How does a binder hold a surface where acids and arginines sit right beside greasy patches? Charges want partners, oily side chains want cover, and a group that suits one spot may offend its neighbour. That is the problem posed by this face of the energy transducer TonB from Runella zeae, shown here as a sequence that may be only one domain of the protein. The binder is an antibody Fv, one heavy and one light variable domain. Keep in mind that the structures and the shifts in binding discussed here all come from computer models; nobody has measured them.

The target chain: MNSSFSKLFFLGLFVAYFGTIMRCLSQTEMVFLRVETPPQFVGGQDSLTVYLKNNLRYPTQAYQAKITGKVMVRFVVGSNGEISKSEIISGIGYGCDEEALRVVTLFPKWVPGRQSGKNVAVQQILPIEFALD

The starting binder, heavy chain then light: VH: QVQLQQSRAELARPGASVKMSCKASGYNFTYVNMQWVKQRPGQALEWIGYISPYFDSTKNNQKFKDKATLTADKSSSTAYMQLSSLTSDDSAVYYCARYYKEYEYWGQGTTLTVSS VL: DIVLTQSPAILSVTPGDSVSLSCRASQSISSFLHWYQQRSHESPRLLITYASSRASGIPSRFSGNGSGTDFTLNINSVETEDFGMYFCQQEKSLPYTFGGGTKLEIK

This is the structural model for those sequences.
């Protein structure tokens, strides 16, 4: 069963092949949506979980109002591992969205994604959870 | 209880180097980023950079890239900042700071005086 | 680098007065602005995060507002303990930067 997302993704894949060539001729680095080897936080998922637990600030308004949930952040892991182009896809407000973006800005370099033996820029979507003990 | 204890005041001559420390207690030093900030007398704060001790990684203000070197010793829970090629412009109070849970904690500051 | 311009440089007031401190960014920083208080001979103390969220333990007489480039810290009914320096800081992009400060002093 193909959803509207699946149709958009399929069309985007075909356009991405030809659009990637055109972008290389007129713009800088192309950003992949899917790759053979995805980018990874250094030390893997366990390290990412510990990093977020220790470096995520709970906004006081959100804490007092008992706001919890996941902020979905989209960003690019560059071919050099640097993080760029972060933005909120889905937020929970009360300052949590801003905090999620701040912590993404502070990430150490990630291990870049790879395609056909080369490091490439890859879009990531990361849920950043705000939870009360 | 979270505490950041900075090293005592330094007096140095132009051209020298100094290494000051920020010893942390009451939390897991390894996994928490630590910032360094400069304040000259009567002036604004300047962000120097931060260190992520677990990753041995830093993000530095370009203004300080050739002035300040940030390091950490995980076994002693101590962050260090080395200032090189000192001039009178480096005379300031230097703070370490970090966020933990819903509080931001600051060291008491280390005063550096650079004089001939 | 994002420049933060604070005004006025000095506010001379009597306890009980209400005041507003301004911080303007050289480009949009959304709500990525924080306010700090620094009393004489003390380390900075975080007052407001993300333009409007009071930090833990901060009295309700402190409030913040603004978005984009223009931000305000309000102190309703200044108390004697409030005299000192106030700095804004942006955390939108590296390097993080601070404003030049506003000195709140007793008239």
């Amino acid at each position: 069963m193909n959803s509207s997302f699946s149709k958009l993704f399929f069309l985007g894949l075909f356009v991405a092949y030809f659009g990637t060539i055109m972008r290389c001729l007129s713009q800088t680095e192309m950003v992949f949506l899917r790759v053979e080897t995805p980018p990874q936080f250094v030390g893997g998922q366990d390290s990412l979980t510990v990093y977020l637990k220790n470096n995520l600030r709970y906004p006081t308004q959100a804490y007092q109002a008992k706001i919890t949930g996941k902020v979905m952040v989209r960003f690019v892991v560059g071919s050099n591992g640097e993080i760029s182009k972060s933005e909120i896809i889905s937020g929970i407000g009360y300052g949590c969205d801003e905090e999620a973006l701040r912590v993404v800005t502070l990430f150490p370099k990630w291990v870049p994604g790879r395609q056909s033996g080369k490091n490439v820029a890859v879009q990531q979507i990361l849920p950043i959870e705000f939870a009360l003990d | 209880q979270v505490q950041l204890q900075q090293s005592r005041a330094e007096l140095a001559r132009p051209g020298a180097s100094v290494k000051m420390s920020c010893k942390a207690s009451g939390y897991n030093f390894t996994y928490v980023n630590m910032q360094w900030v400069k304040q000259r007398p009567g002036q604004a704060l300047e962000w120097i950079g931060y260190i992520s001790p677990y990753f041995d990684s830093t993000k530095n203000n370009q203004k300080f890239k050739d002035k300040a070197t940030l390091t950490a010793d995980k076994s002693s829970s101590t962050a260090y900042m080395q200032l090189s090629s000192l001039t009178s412009d480096d005379s300031a109070v230097y703070y370490c700071a970090r966020y933990y849970k819903e509080y931001e904690y600051w060291g008491q500051g280390t005063t550096l005086t650079v004089s001939s | 680098d994002i420049v933060l311009t604070q005004s006025p440089a000095i506010l001379s007031v009597t306890p009980g007065d209400s005041v507003s401190l301004s911080c303007r960014a050289s480009q949009s920083i959304s709500s990525f602005l924080h306010w700090y208080q620094q009393r004489s001979h003390e380390s900075p103390r975080l007052l407001i995060t993300y333009a409007s969220s009071r930090a833990s333990g901060i009295p309700s007489r402190f409030s913040g507002n603004g978005s984009g480039t223009d931000f305000t810290l309000n102190i309703n009914s200044v108390e004697t303990e409030d005299f000192g320096m106030y700095f804004c800081q942006q955390e939108k992009s590296l390097p993080y930067t601070f404003g030049g400060g506003t000195k709140l002093e007793i008239k």

Residues are numbered straight along each chain. In the starting model, heavy F55 covers the target's F41, V42, Y51 and P108, while heavy Y50 and light Y96 rest on L106. Heavy K59 pairs with the acid E82. Target R57 is held by two binder acids, heavy E104 and light E91. Which of these matter?

What's the verdict on Y to S at position 31 of the heavy chain, together with Y to S at position 50 of the light? Unfavourable, with much weaker binding predicted, so the start remains the current lead. Heavy Y31, in CDR-H1, lies on target V50 and N54; light Y50, in CDR-L2, lies on E98 and E99 and hydrogen-bonds to E99 and R102. The model finds no dependable placement for either serine. Probably the small side chains give up too much aromatic surface, though the pair can't be separated.

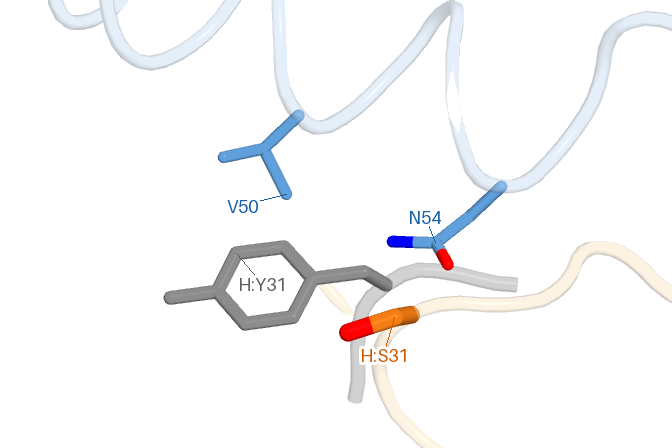
Heavy Y31S, with target residues V50 and N54: old side chain gray, new one orange, target blue. The close-ups each come from a single predicted structure, whose polar contacts are dashed; the discussion ignores those that don't recur across predictions.

Does a variant with three heavy-chain replacements, N to D at position 28, V to S at 32 and Y to P at 99, bind the target better? Yes, predicted binding goes up, and all three carry forward. D28 now hydrogen-bonds to target N54, which N28 did not steadily touch. S32 has only slight contact where V32 lay against N54. P99 still rests on R57, as Y99 did. Elsewhere, heavy E104 loses its salt bridge with R57, while heavy R98 gains a hydrogen bond to the backbone of N54. The extra polar contacts around N54 may help, but nothing here says which replacement deserves the credit.

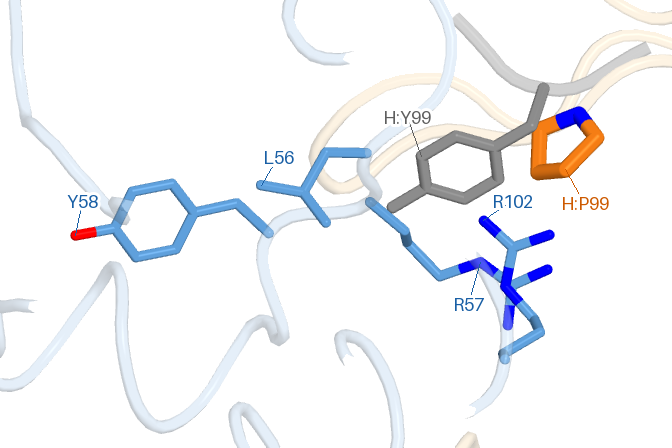
Heavy Y99P, with target residues L56, R57, Y58 and R102.

Now take E to V at position 102 of the heavy chain with E to Y at 91 of the light: is this variant predicted to be an improvement on the current lead? No, a long step backward, and neither is kept. Heavy E102 only grazes Y58, T60 and Y63. Light E91, in CDR-L3, forms a salt bridge with target R57, and a tyrosine has no negative charge to replace it. That lost pairing is the likelier reason, although the two changes came together and the variant has no trustworthy pose.

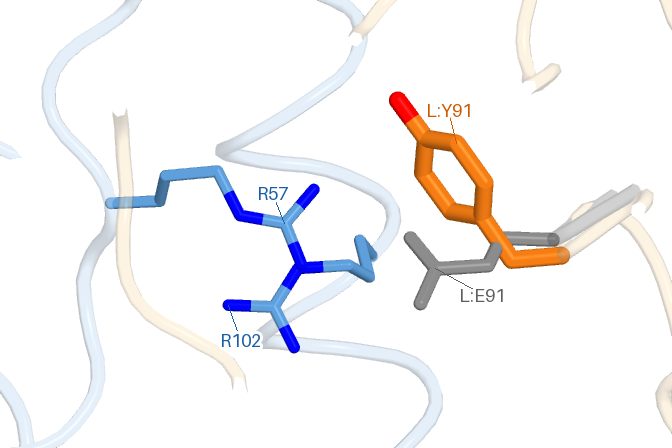
Light E91Y, laid onto the earlier design's pose, with target residues R57 and R102.

Any binding benefit from F to S at position 32 of the light chain? Yes, a predicted benefit, and since this replacement is alone, it earns the credit and stays. F32, in CDR-L1, sits against target E98 and L101; S32 only brushes E98. How can losing contact help? Perhaps an oily ring beside a charged acid was a poor match. Meanwhile light Y50 gains contact with G95, and light L94 with L106.

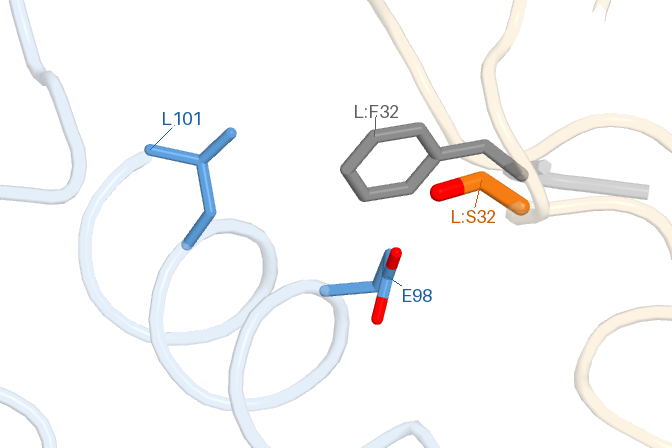
Light F32S, with target residues E98 and L101.

Were the binder to carry D to S at position 28 of the heavy chain and Y to F at 96 of the light, how would it fare? Likely on par with the current lead, which therefore stands. S28 touches N54 more lightly than D28 does. F96, in CDR-L3, still covers target L106, just as Y96 did, which suggests that the ring matters more there than its hydroxyl. Two small opposing effects could also hide in a tie like this.

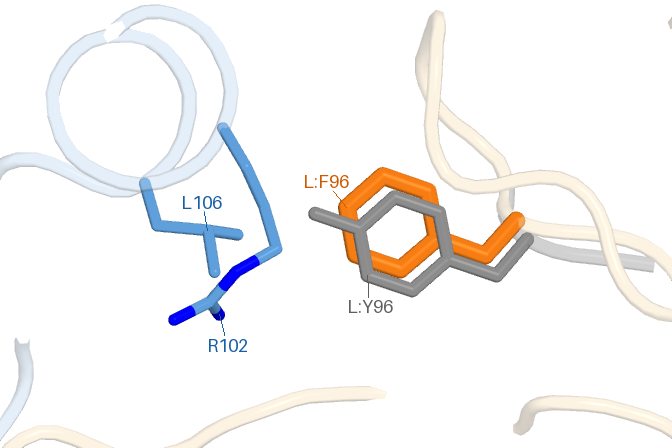
Light Y96F, with target residues R102 and L106.

Does the pair T to A at position 30 and Y to G at position 100, both in the heavy chain, improve binding to the target? Yes, according to the model, and both carry forward. Position 30 has no steady target contact before or after. Y100, in CDR-H3, lies against target N54, whereas G100 only grazes R57. One inference is that a large aromatic ring was gaining little from a small polar partner, but the alanine's share is unknown.

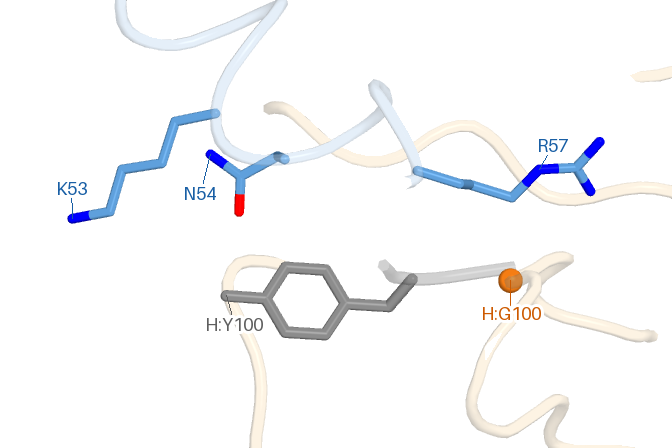
Heavy Y100G, with target residues K53, N54 and R57.

What's the verdict on G to K at position 100 with K to L at position 101, again in the heavy chain? Unfavourable, with weaker binding predicted; the glycine and the original lysine stay. K100 merely grazes R57, as G100 did. L101 trades contact with Y58 for contact with R57 and P59. So the leucine finds neighbours, yet the variant loses. A new positive charge at position 100, close to the target's arginine, may be part of the cost.

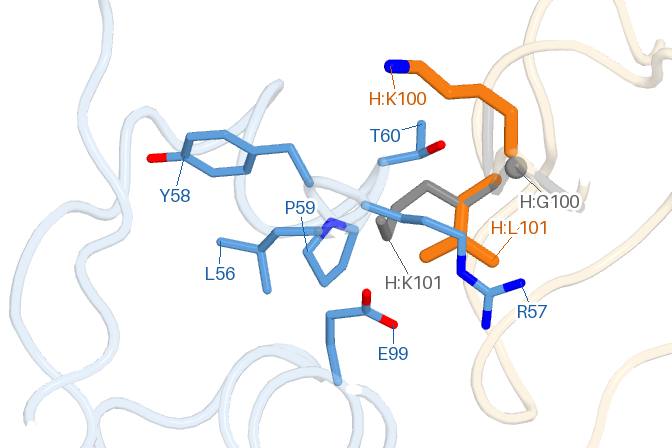
Heavy G100K and K101L, with target residues L56, R57, Y58, P59, T60 and E99.

Does N to R at position 33 of the heavy chain make the antibody bind better? No, it is predicted to bind far worse, and N33 is kept. N33, in CDR-H1, hydrogen-bonds to target Y51 and packs against it. R33 keeps a hydrogen bond to Y51 and adds contact with L106, but it also comes close to R102. Two positive charges repel, which is a plausible reason for the damage. Heavy K59 also loses its hydrogen bond to the backbone of F107.

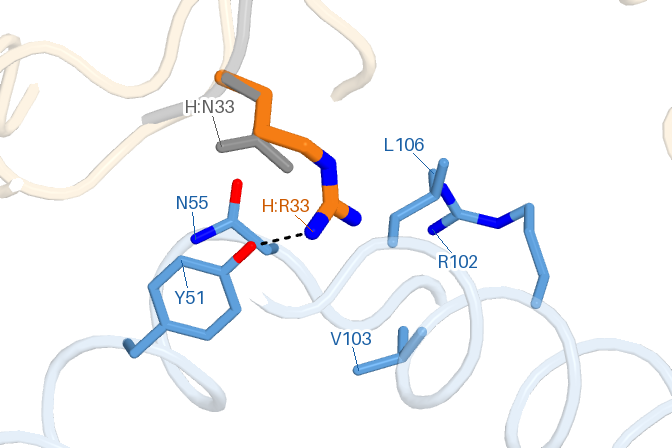
Heavy N33R, with target residues Y51, N55, R102, V103 and L106.

Consider L to Y at position 94 of the light chain: is it predicted to be an improvement on the current lead? No, a step backward, so L94 stays. The leucine, in CDR-L3, rests on target T105; the tyrosine has no steady contact at all. The larger, more polar side chain seems not to fit this spot. Heavy K59 again loses its hydrogen bond to the backbone of F107.

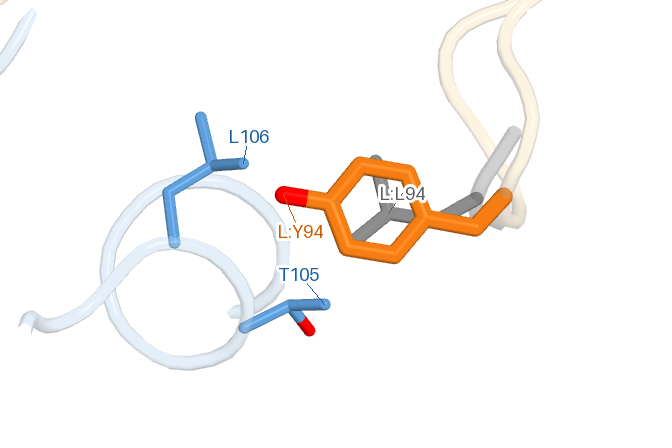
Light L94Y, with target residues T105 and L106.

Any binding benefit from S to T at position 57 of the heavy chain with E to N at 91 of the light? None. It's a serious liability by prediction, and neither is kept. Heavy S57, in CDR-H2, touches target P108. Light E91 holds R57 by a salt bridge and also contacts R102. Asparagine is polar but uncharged, so it can't restore that bridge, just as tyrosine could not. The variant has no reliable pose, and the threonine's part remains open.

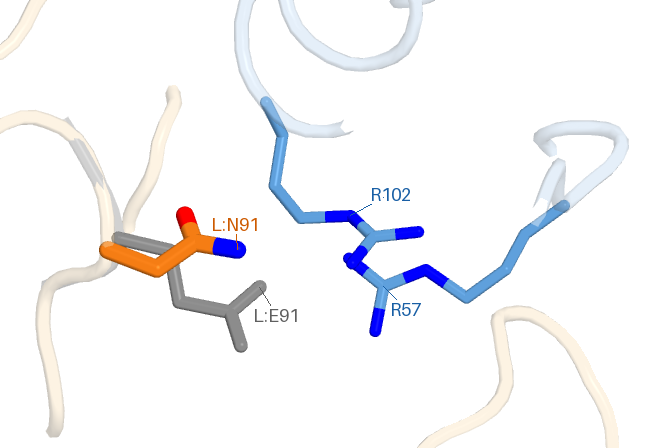
Light E91N, laid onto the earlier design's pose, with target residues R57 and R102.

Were the light chain to carry K to R at position 92 and Y to F at position 96, how would it fare? Likely better than the current lead, and both carry forward. K92 only grazes target L101, while R92 settles against it. F96 covers L106 as Y96 did. We have already met this phenylalanine in a tie, so the fuller contact from R92 is a reasonable explanation, though not an isolated one.

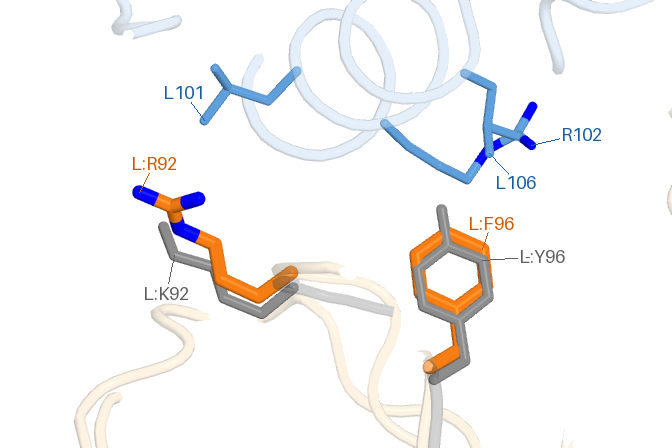
Light K92R and Y96F, with target residues L101, R102 and L106.

Does a heavy-chain trio, S to A at position 52, K to G at 101 and Y to K at 103, improve binding to the target? Yes, the model predicts, and all three are carried forward. A52 gives up a faint touch on Y51 and P108. G101 still grazes the loop around R57, now without lysine's positive charge, which may ease repulsion. Position 103 has no steady contact either way. These contacts are too slight to explain the gain firmly.

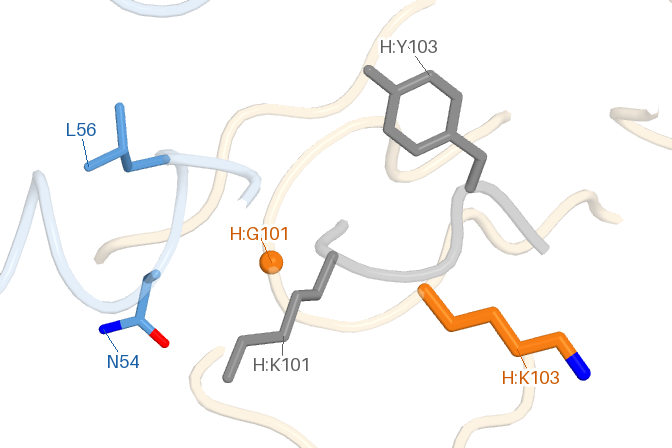
Heavy K101G and Y103K, with the old binder laid onto the new pose and target residues N54 and L56.

What's the verdict on N to Y at position 33 with G to K at position 101, both in the heavy chain? Unfavourable, with far weaker binding predicted; N33 and G101 stay. Y33 gains a hydrogen bond to R102 and contact with L106, but loses both the hydrogen bond and the packing to Y51. Nearby, heavy Y31 lets go of Y51 and N54. The bulky ring probably disturbs this patch, while K101 returns a positive charge near K53 and R57. The two effects can't be split.

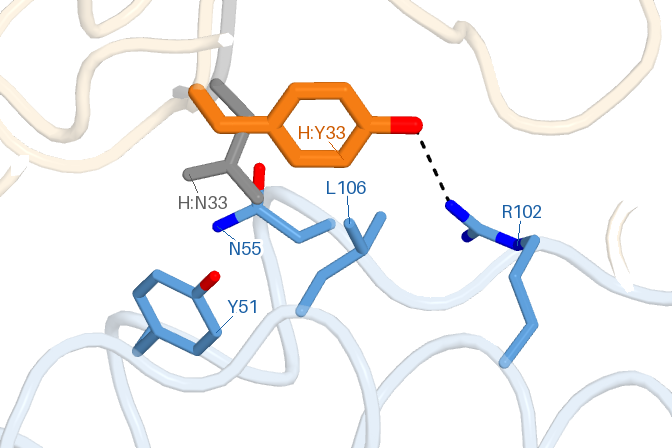
Heavy N33Y, with target residues Y51, N55, R102 and L106.

Does R to P at position 92 with F to Y at position 96, both in the light chain, make the binder hold the target better? No, it is predicted to bind worse, so R92 and F96 remain. P92 still touches L101 and adds R102, and Y96 still covers L106. Heavy Y31 even gains a hydrogen bond to S47, though light S31 loses its contact with E98. Proline lacks arginine's charge and reach, which may count, but the contacts don't settle the matter.

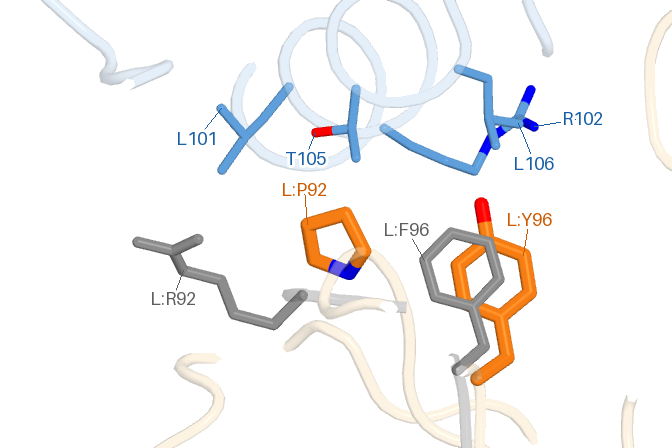
Light R92P and F96Y, with target residues L101, R102, T105 and L106.

Where does that leave us? The overall best is the variant that brought in heavy A52, G101 and K103, on top of everything carried before it. It is predicted to bind far better than the start: VH: QVQLQQSRAELARPGASVKMSCKASGYDFAYSNMQWVKQRPGQALEWIGYIAPYFDSTKNNQKFKDKATLTADKSSSTAYMQLSSLTSDDSAVYYCARPGGEKEYWGQGTTLTVSS VL: DIVLTQSPAILSVTPGDSVSLSCRASQSISSSLHWYQQRSHESPRLLITYASSRASGIPSRFSGNGSGTDFTLNINSVETEDFGMYFCQQERSLPFTFGGGTKLEIK

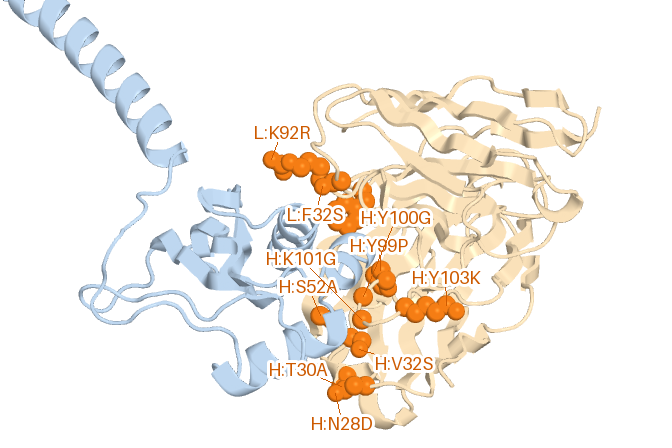
The whole final complex, target pale blue and binder pale orange, with side chains that differ from the start as orange spheres.

So what does this target want from a binder? The predictions favor an acid at light 91, facing R57: both uncharged replacements fared very badly, though each had company. They favor a small polar asparagine at heavy 33, against Y51; arginine alone was very costly there, and tyrosine did badly in a pair. They favor leucine at light 94 and an aromatic ring at light 96 over L106, with phenylalanine at least as acceptable as tyrosine.

Keep the tyrosines at heavy 31 and light 50, with some doubt, since they were only tested together. At light 32, beside E98, serine is favored over phenylalanine. At light 92, arginine looks best, though always judged alongside a change at 96. In the heavy chain's third loop, glycine at 100 and 101 appears in the favored designs, and added lysines there came with losses.

What should be avoided? Positive charge near R57 and R102, and bulk where a small side chain already fits. And remember that more contact is not always better: some predicted gains came with contacts lost.